An arginine on a helix of the target, the Mor transcription activator domain-containing protein from Desulfovibrio, stands out at this site: the starting nanobody meets it with a salt bridge, a hydrogen bond and a nearby positive charge. Along the same helix runs a strip of aliphatic side chains.

Target sequence: MGAYSERGKEILNTVTSIIDQEATKGTPGLGKRVADIIADQFGGQQIYLPFDRERRDARIFAEYRGDNIHAIASKYRVSTHQVYKIVQREKAKRRQKQTLLPGVRIGQQQ

Starting nanobody (VHH): QVQLVESGGGLVQAGGSLRLSCAASGSISNYLVMGWYRQAPGKERELVAAIIGGEITSYADSVKGRFTISRDNAKNTVYLQMNSLKPEDTAVYYCNFAKFRRGSPFGDVEDYWGKGTPVTVSS

This is the structural model for those sequences.
Amino acid sequence: MGAYSERGKEILNTVTSIIDQEATKGTPGLGKRVADIIADQFGGQQIYLPFDRERRDARIFAEYRGDNIHAIASKYRVSTHQVYKIVQREKAKRRQKQTLLPGVRIGQQQ
Amino acid sequence: QVQLVESGGGLVQAGGSLRLSCAASGSISNYLVMGWYRQAPGKERELVAAIIGGEITSYADSVKGRFTISRDNAKNTVYLQMNSLKPEDTAVYYCNFAKFRRGSPFGDVEDYWGKGTPVTVSS
């Protein structure tokens, strides 16, 4: 179960940007207003909150130094085997991304 | 499921005002986002104004101080008051209501759009 739809991502980005603007202004009571929004949208229901694997994996890759695999595994509640697989996948993604021109989408070449 | 009907568009001279209405066929009290987008010919759709969680309002930089979004839950209607109109405000204006579907993962969205109301601002 997993990824946001494209429209779901757009909605979250819009809401996030607006809340960040309010935080920059120092809006009083912003924390309560955000909590009220969460309660109104999700209150009284059982929710499955999807784990954002893409964000998790990027953070794991950024923190990985080779000698800290067990610390990463503990922090992110995954096995050391999984940490290794994530790091290898993230390396491969970045190698592939470097061979594409900026703005080129998967399935297009220029 | 909700239907949205915009009204209040039309032709107006620069410096003038219009008030757009978005009437919903049902309650508007539970949407995460209620907002107005616009699309000028040859341009991408852009967010103009939004109400988040029924309380937090936001505006595009190009309309701040000139446009005001508001709502009337009793009438199931969202408004966009547009003052000091400029020719660059010429566009089709769309209202949009969106929320995440109850009981589902964050990717499952109820997303409703009106058909649009044209606004033309002459110089």

All structures and effects on binding described here come from computation rather than experiment. Numbering is sequential along each chain and follows no antibody scheme. Mutations are always in the binder, and each variant is built on and compared with the current lead, the best design so far.

## Variant 1: p.Gly107Tyr

By the model's reckoning, p.Gly107Tyr makes a weaker binder than the starting design. In CDR3, Gly107 forms a backbone hydrogen bond to target Ser5. The variant cannot be placed reliably on the target, so lack of room for a ring is only an inference. Glycine stays.

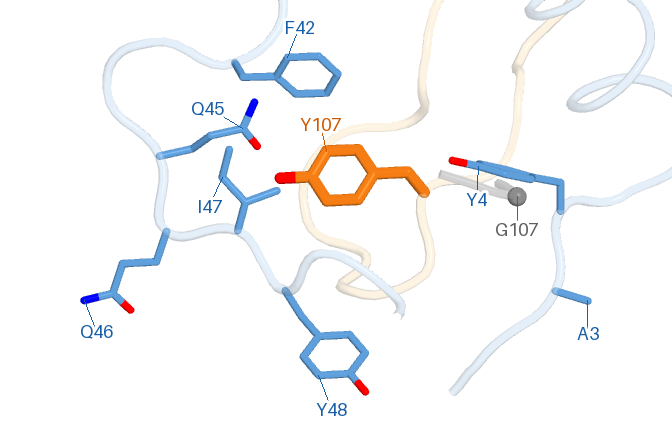
The p.Gly107Tyr variant laid onto the earlier pose, with the old residue gray, the new one orange and target residues, including Tyr4 and Phe42, blue. Dashes in these pictures mark polar contacts in a single prediction; the description keeps to bonds found in a majority of the models.

## Variant 2: p.Arg102His

Once p.Arg102His is in the sequence, predicted affinity is about unchanged. Arg102 of CDR3 hydrogen-bonds to the backbone of target Gly43 and rests against target Gln45. Histidine only grazes Gln45, and binder Phe106 loses contact with target Pro50. These contacts seem to contribute little, but without a gain the lead keeps arginine.

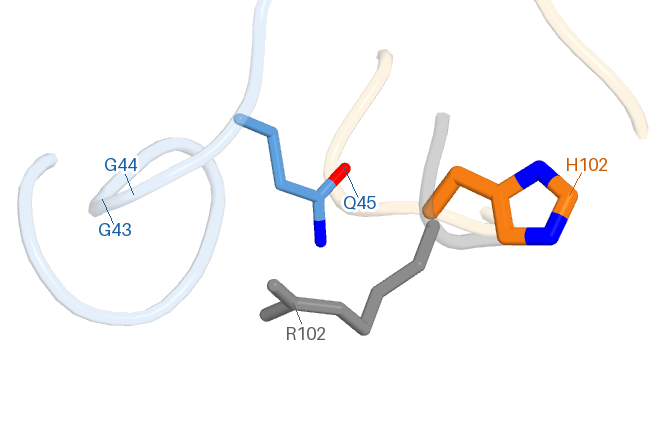
Mutation p.Arg102His beside target Gly43, Gly44 and Gln45.

## Variant 3: p.Asp111Glu

The computed binding outcome for p.Asp111Glu is a loss. Asp111 of CDR3 lies against target Arg7, the helical arginine, and forms the salt bridge. Glutamate preserves the charge but yields no dependable structure, suggesting that its extra methylene spoils the geometry. Aspartate is retained.

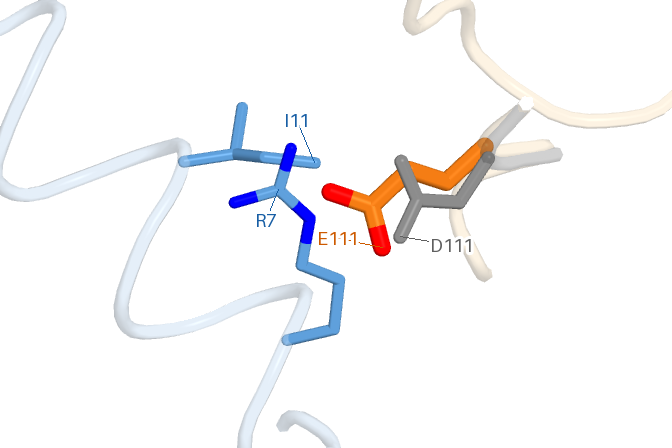
Mutation p.Asp111Glu overlaid on the earlier pose, with target Arg7 and Ile11.

## Variant 4: p.Ala98Ile/p.Phe106Tyr

Introduced together, p.Ala98Ile/p.Phe106Tyr impair predicted binding. In CDR3, Ala98 sits against target Ile11, and Phe106 against target Tyr4, Phe42, Leu49 and Pro50. Added bulk or a buried hydroxyl could be responsible, but the variant's placement is uncertain and neither mutation is isolated. Both are dropped.

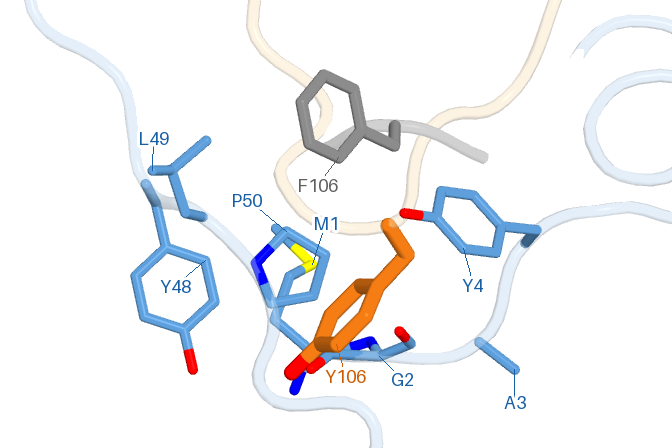
Mutation p.Phe106Tyr overlaid on the earlier pose, near target Tyr4, Leu49 and Pro50.

## Variant 5: p.Ser58Gly

Here is the prediction for p.Ser58Gly: binding is up. Ser58 of CDR2 leans on target Ile18, whereas glycine only brushes Ile18 and Gln21. Next door, binder Tyr59 gains a backbone hydrogen bond to target Gln21, so removing the side chain may let the strand settle closer to the helix. This becomes the current lead.

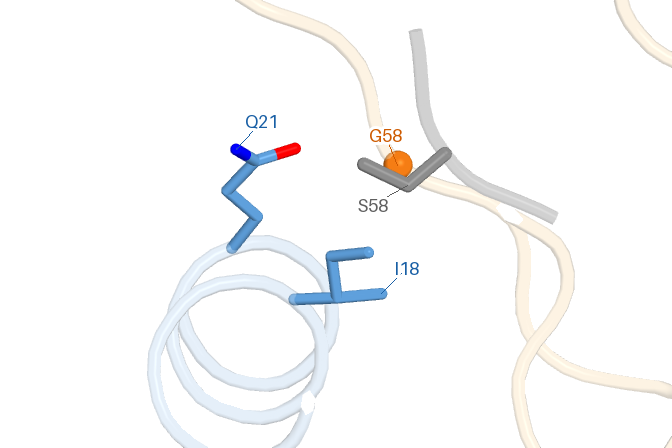
Mutation p.Ser58Gly with target Ile18 and Gln21.

## Variant 6: p.Tyr59Arg

As modelled, the p.Tyr59Arg variant binds about as well as the current lead. The hydrogen bond to target Gln21 survives, as one expects of a backbone contact. Elsewhere, binder Phe100 replaces Asn30 as a backbone partner of target Gln41, and binder Glu55 loses its backbone bond to target Arg33. Tyrosine stays.

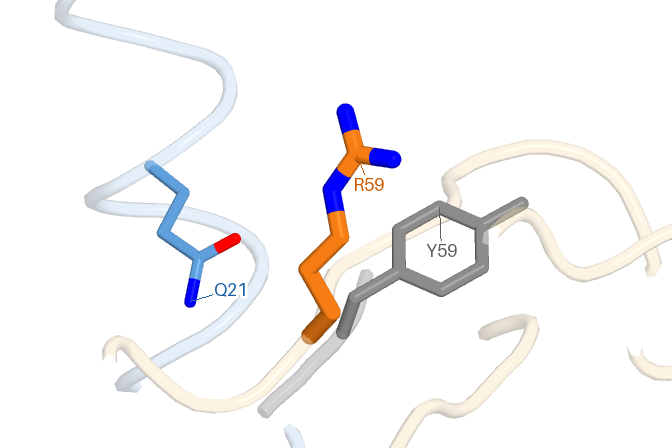
Mutation p.Tyr59Arg beside target Gln21.

## Variant 7: p.Gly58Val/p.Phe106Thr

With p.Gly58Val/p.Phe106Thr in place, affinity is expected to be far lower, and no trustworthy binding arrangement emerges. Valine may crowd target Ile18 and Gln21, which glycine just skims, while threonine removes the ring that meets target Leu49 and Pro50. The two effects cannot be separated, and neither mutation is kept.

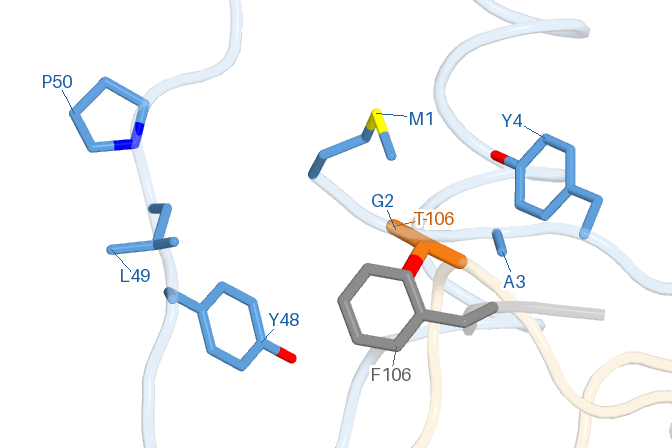
Mutation p.Phe106Thr near target Tyr4, Leu49 and Pro50.

## Variant 8: p.Tyr59Asp/p.Phe100Tyr

Against the current lead, p.Tyr59Asp/p.Phe100Tyr give a large loss in predicted binding. Tyr59 bonds through its backbone to target Gln21, and Phe100 of CDR3 nestles among target Tyr4, Gly8, Ile11 and Leu12. Either the new charge or the new hydroxyl might be unwelcome, but there is no reliable structure to consult. The pair is discarded.

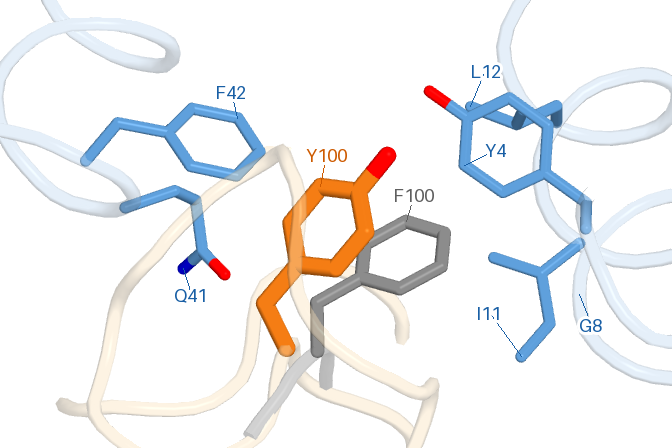
Mutation p.Phe100Tyr overlaid on the earlier pose, among target Tyr4, Gly8, Ile11 and Leu12.

## Variant 9: p.Asn96Trp/p.Gly107Thr

In this binder, p.Asn96Trp/p.Gly107Thr severely impair modelled binding. Both original CDR3 residues make hydrogen bonds, Asn96 to target Arg7 and the Gly107 backbone to target Ser5. Larger side chains could disrupt either, though the new contacts are too uncertain to read. The lead is unchanged.

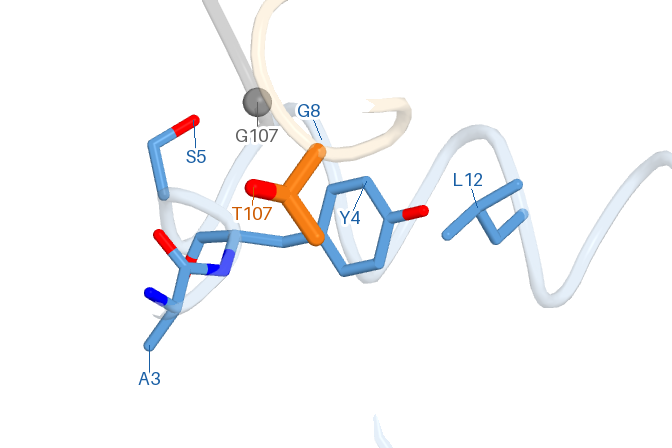
Mutation p.Gly107Thr overlaid on the earlier pose, near target Tyr4, Ser5 and Gly8.

## Variant 10: p.Ile52Leu/p.Ile56Leu

The call for p.Ile52Leu/p.Ile56Leu is that predicted binding rises. In CDR2, Leu52 keeps target Val15 and Ile18 and adds Ile19 and Ile37, while Leu56 keeps target Glu22 and Ile37 and adds Leu30. Leucine branches farther from the backbone than isoleucine, which may extend its reach into this hydrophobic surface.

Binder Leu32 and Thr57 also gain backbone hydrogen bonds to target Gln41 and Glu22, respectively, and binder Lys64 meets target Gln21, although binder Glu55 loses its backbone bond to target Arg33. The credit belongs to the pair, and both join the current lead.

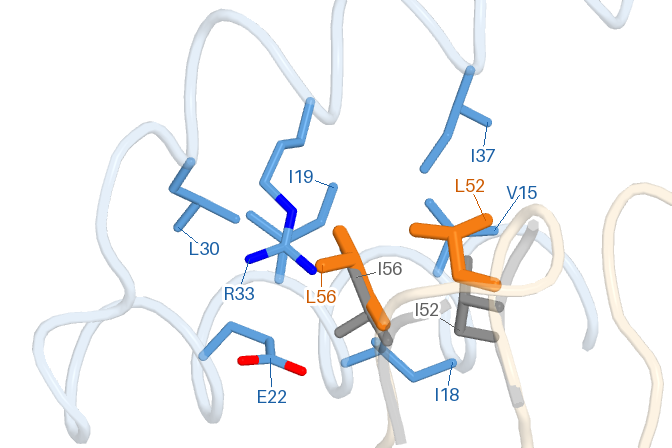
Mutations p.Ile52Leu/p.Ile56Leu facing target Val15, Ile18, Ile19, Leu30 and Ile37.

## Variant 11: p.Leu56Arg

The model rates p.Leu56Arg a far weaker binder than the current lead. Leucine touches target Glu22, Leu30 and Ile37, while the arginine variant finds no convincing fit. Despite the nearby glutamate, a long, charged side chain probably suits this largely nonpolar spot poorly. Leucine remains.

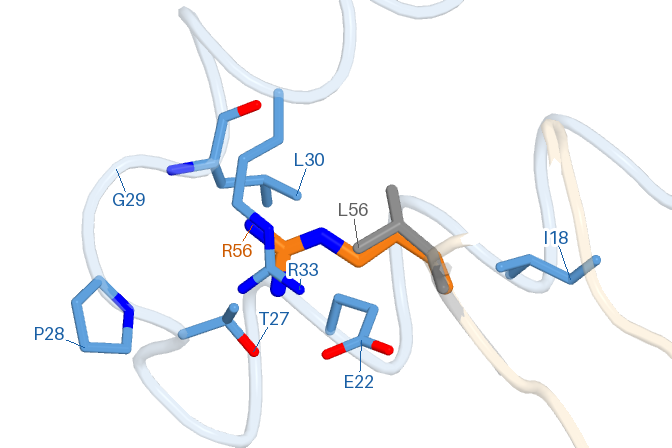
Mutation p.Leu56Arg overlaid on the earlier pose, near target Glu22, Leu30 and Arg33.

## Variant 12: p.Tyr59Arg

When p.Tyr59Arg is added to the lead carrying both leucines, computed affinity is essentially unchanged. Either residue supplies the backbone hydrogen bond to target Gln21, and the mutation is not adopted.

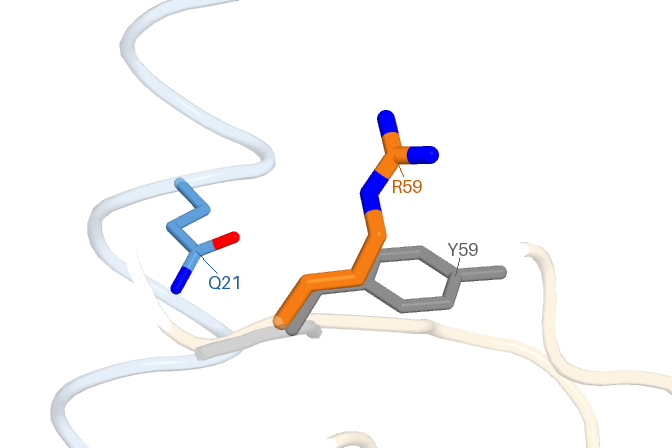
Mutation p.Tyr59Arg with target Gln21.

## Variant 13: p.Phe100Gln

For p.Phe100Gln, the predicted binding outcome is a gain. Phenylalanine contacts target Ile11 and Leu12, whereas glutamine lies against target Phe42. Binder Phe106 gains a backbone hydrogen bond to target Tyr4, while binder Ala98 and Val109 lose contact with target Ile11 and Arg7, respectively. The benefit may therefore come from CDR3 resettling as a whole. Gln100 enters the current lead.

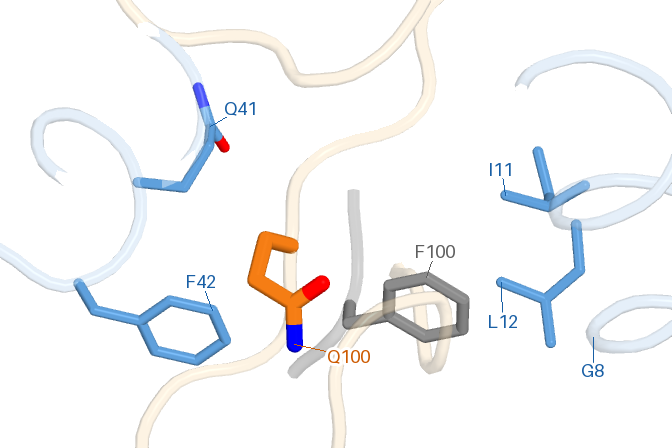
Mutation p.Phe100Gln among target Ile11, Leu12 and Phe42.

## Variant 14: p.Gly54Glu/p.Tyr59Arg

Introducing p.Gly54Glu/p.Tyr59Arg has no appreciable effect on predicted binding. Position 54 of CDR2 makes no lasting target contact before or after, and Arg59 keeps the backbone bond to target Gln21. Binder Pro105 picks up target Tyr4 without evident benefit. Neither mutation is carried forward.

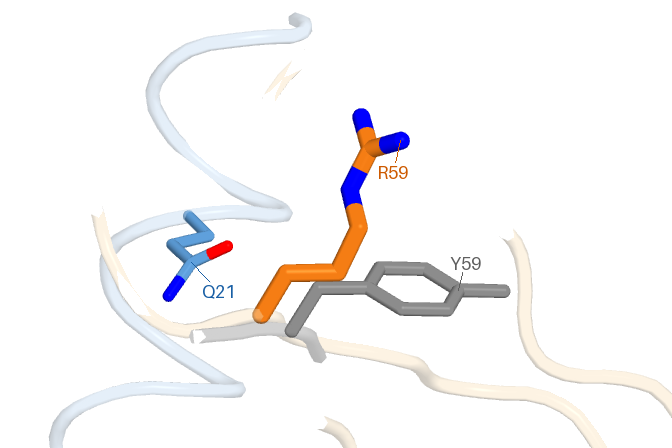
Mutation p.Tyr59Arg next to target Gln21.

## Variant 15: p.Tyr59Phe/p.Gly107Ala

The prediction for p.Tyr59Phe/p.Gly107Ala is that binding falls sharply. Phe59 preserves the bond to target Gln21. Gly107 lightly touches target Gly8, Ile11 and Leu12, whereas alanine grazes Tyr4, Ser5 and Gly8. Binder Phe106 loses its bond to target Tyr4, and the contacts lost in variant 13 return. Since every variant replacing Gly107 fares worse, alanine is the likelier cause, though it is not tested alone. Both mutations are rejected.

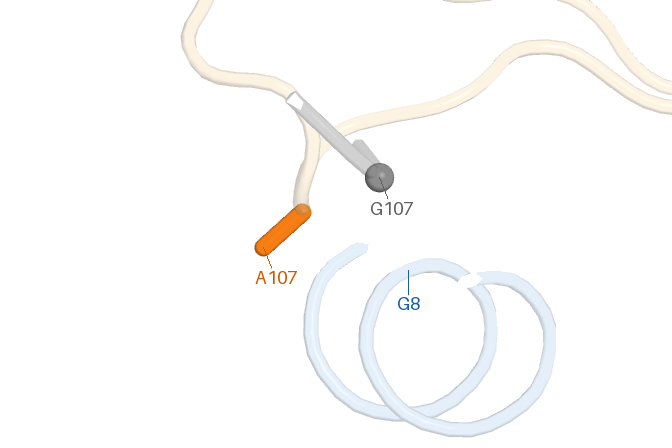
Mutation p.Gly107Ala beside target Gly8, with the old binder laid onto the new pose.

## Variant 16: p.Tyr59Arg

On the Gln100 background, p.Tyr59Arg alone is computed to bind about as well as the current lead. The bond to target Gln21 persists, and binder Pro105 again reaches target Tyr4, so that contact does not need Glu54. The lead keeps tyrosine.

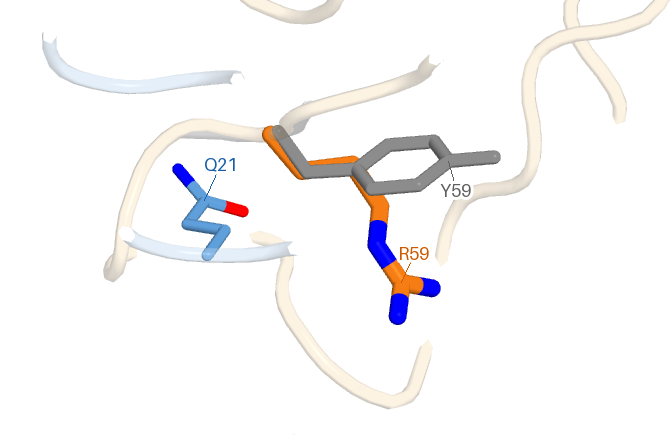
Mutation p.Tyr59Arg and target Gln21.

## Variant 17: p.Glu55Ile

Once p.Glu55Ile is present, expected affinity is far lower. Glu55 of CDR2 lies along target Arg33 and forms a salt bridge with it. Isoleucine touches target Arg33 and Ile37, and binder Leu56 also reaches Arg33, but the extra packing apparently cannot replace the charge pair. Glutamate stays.

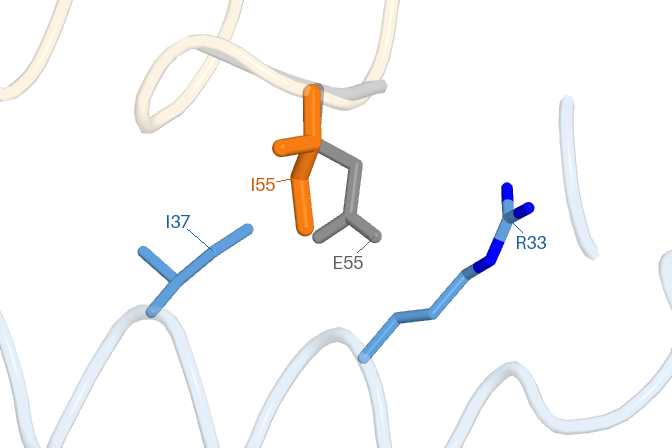
Mutation p.Glu55Ile with target Arg33 and Ile37.

## What the target wants

The best design is variant 13, carrying p.Ile52Leu/p.Ile56Leu/p.Ser58Gly/p.Phe100Gln. It is predicted to bind far better than the start, with moderate confidence in the modelled interface.

Final sequence: QVQLVESGGGLVQAGGSLRLSCAASGSISNYLVMGWYRQAPGKERELVAAILGGELTGYADSVKGRFTISRDNAKNTVYLQMNSLKPEDTAVYYCNFAKQRRGSPFGDVEDYWGKGTPVTVSS

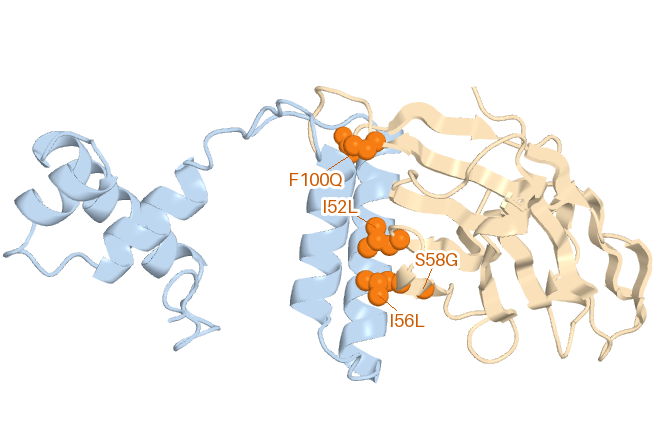
The final complex, with the target pale blue, the binder pale orange and side chains that differ from the start as orange spheres.

In CDR2, the predictions favor leucines at 52 and 56 against the target's aliphatic surface, glycine at 58 beside target Ile18, and glutamate at 55 to pair with target Arg33. Binder position 59 works through its backbone and tolerates arginine.

In CDR3, they favor the short acid Asp111 at target Arg7, glutamine at 100 against target Phe42, and glycine at 107. Binder Asn96 also bonds to Arg7, and binder Phe106 ends up against target Leu12, Val15, Ile38 and Phe42. Both look worth preserving, although neither is mutated alone.

The changes to avoid, on these predictions, are added bulk at binder position 107, a longer acid at 111, arginine at 56, and trading the salt bridge at 55 for hydrophobic contact.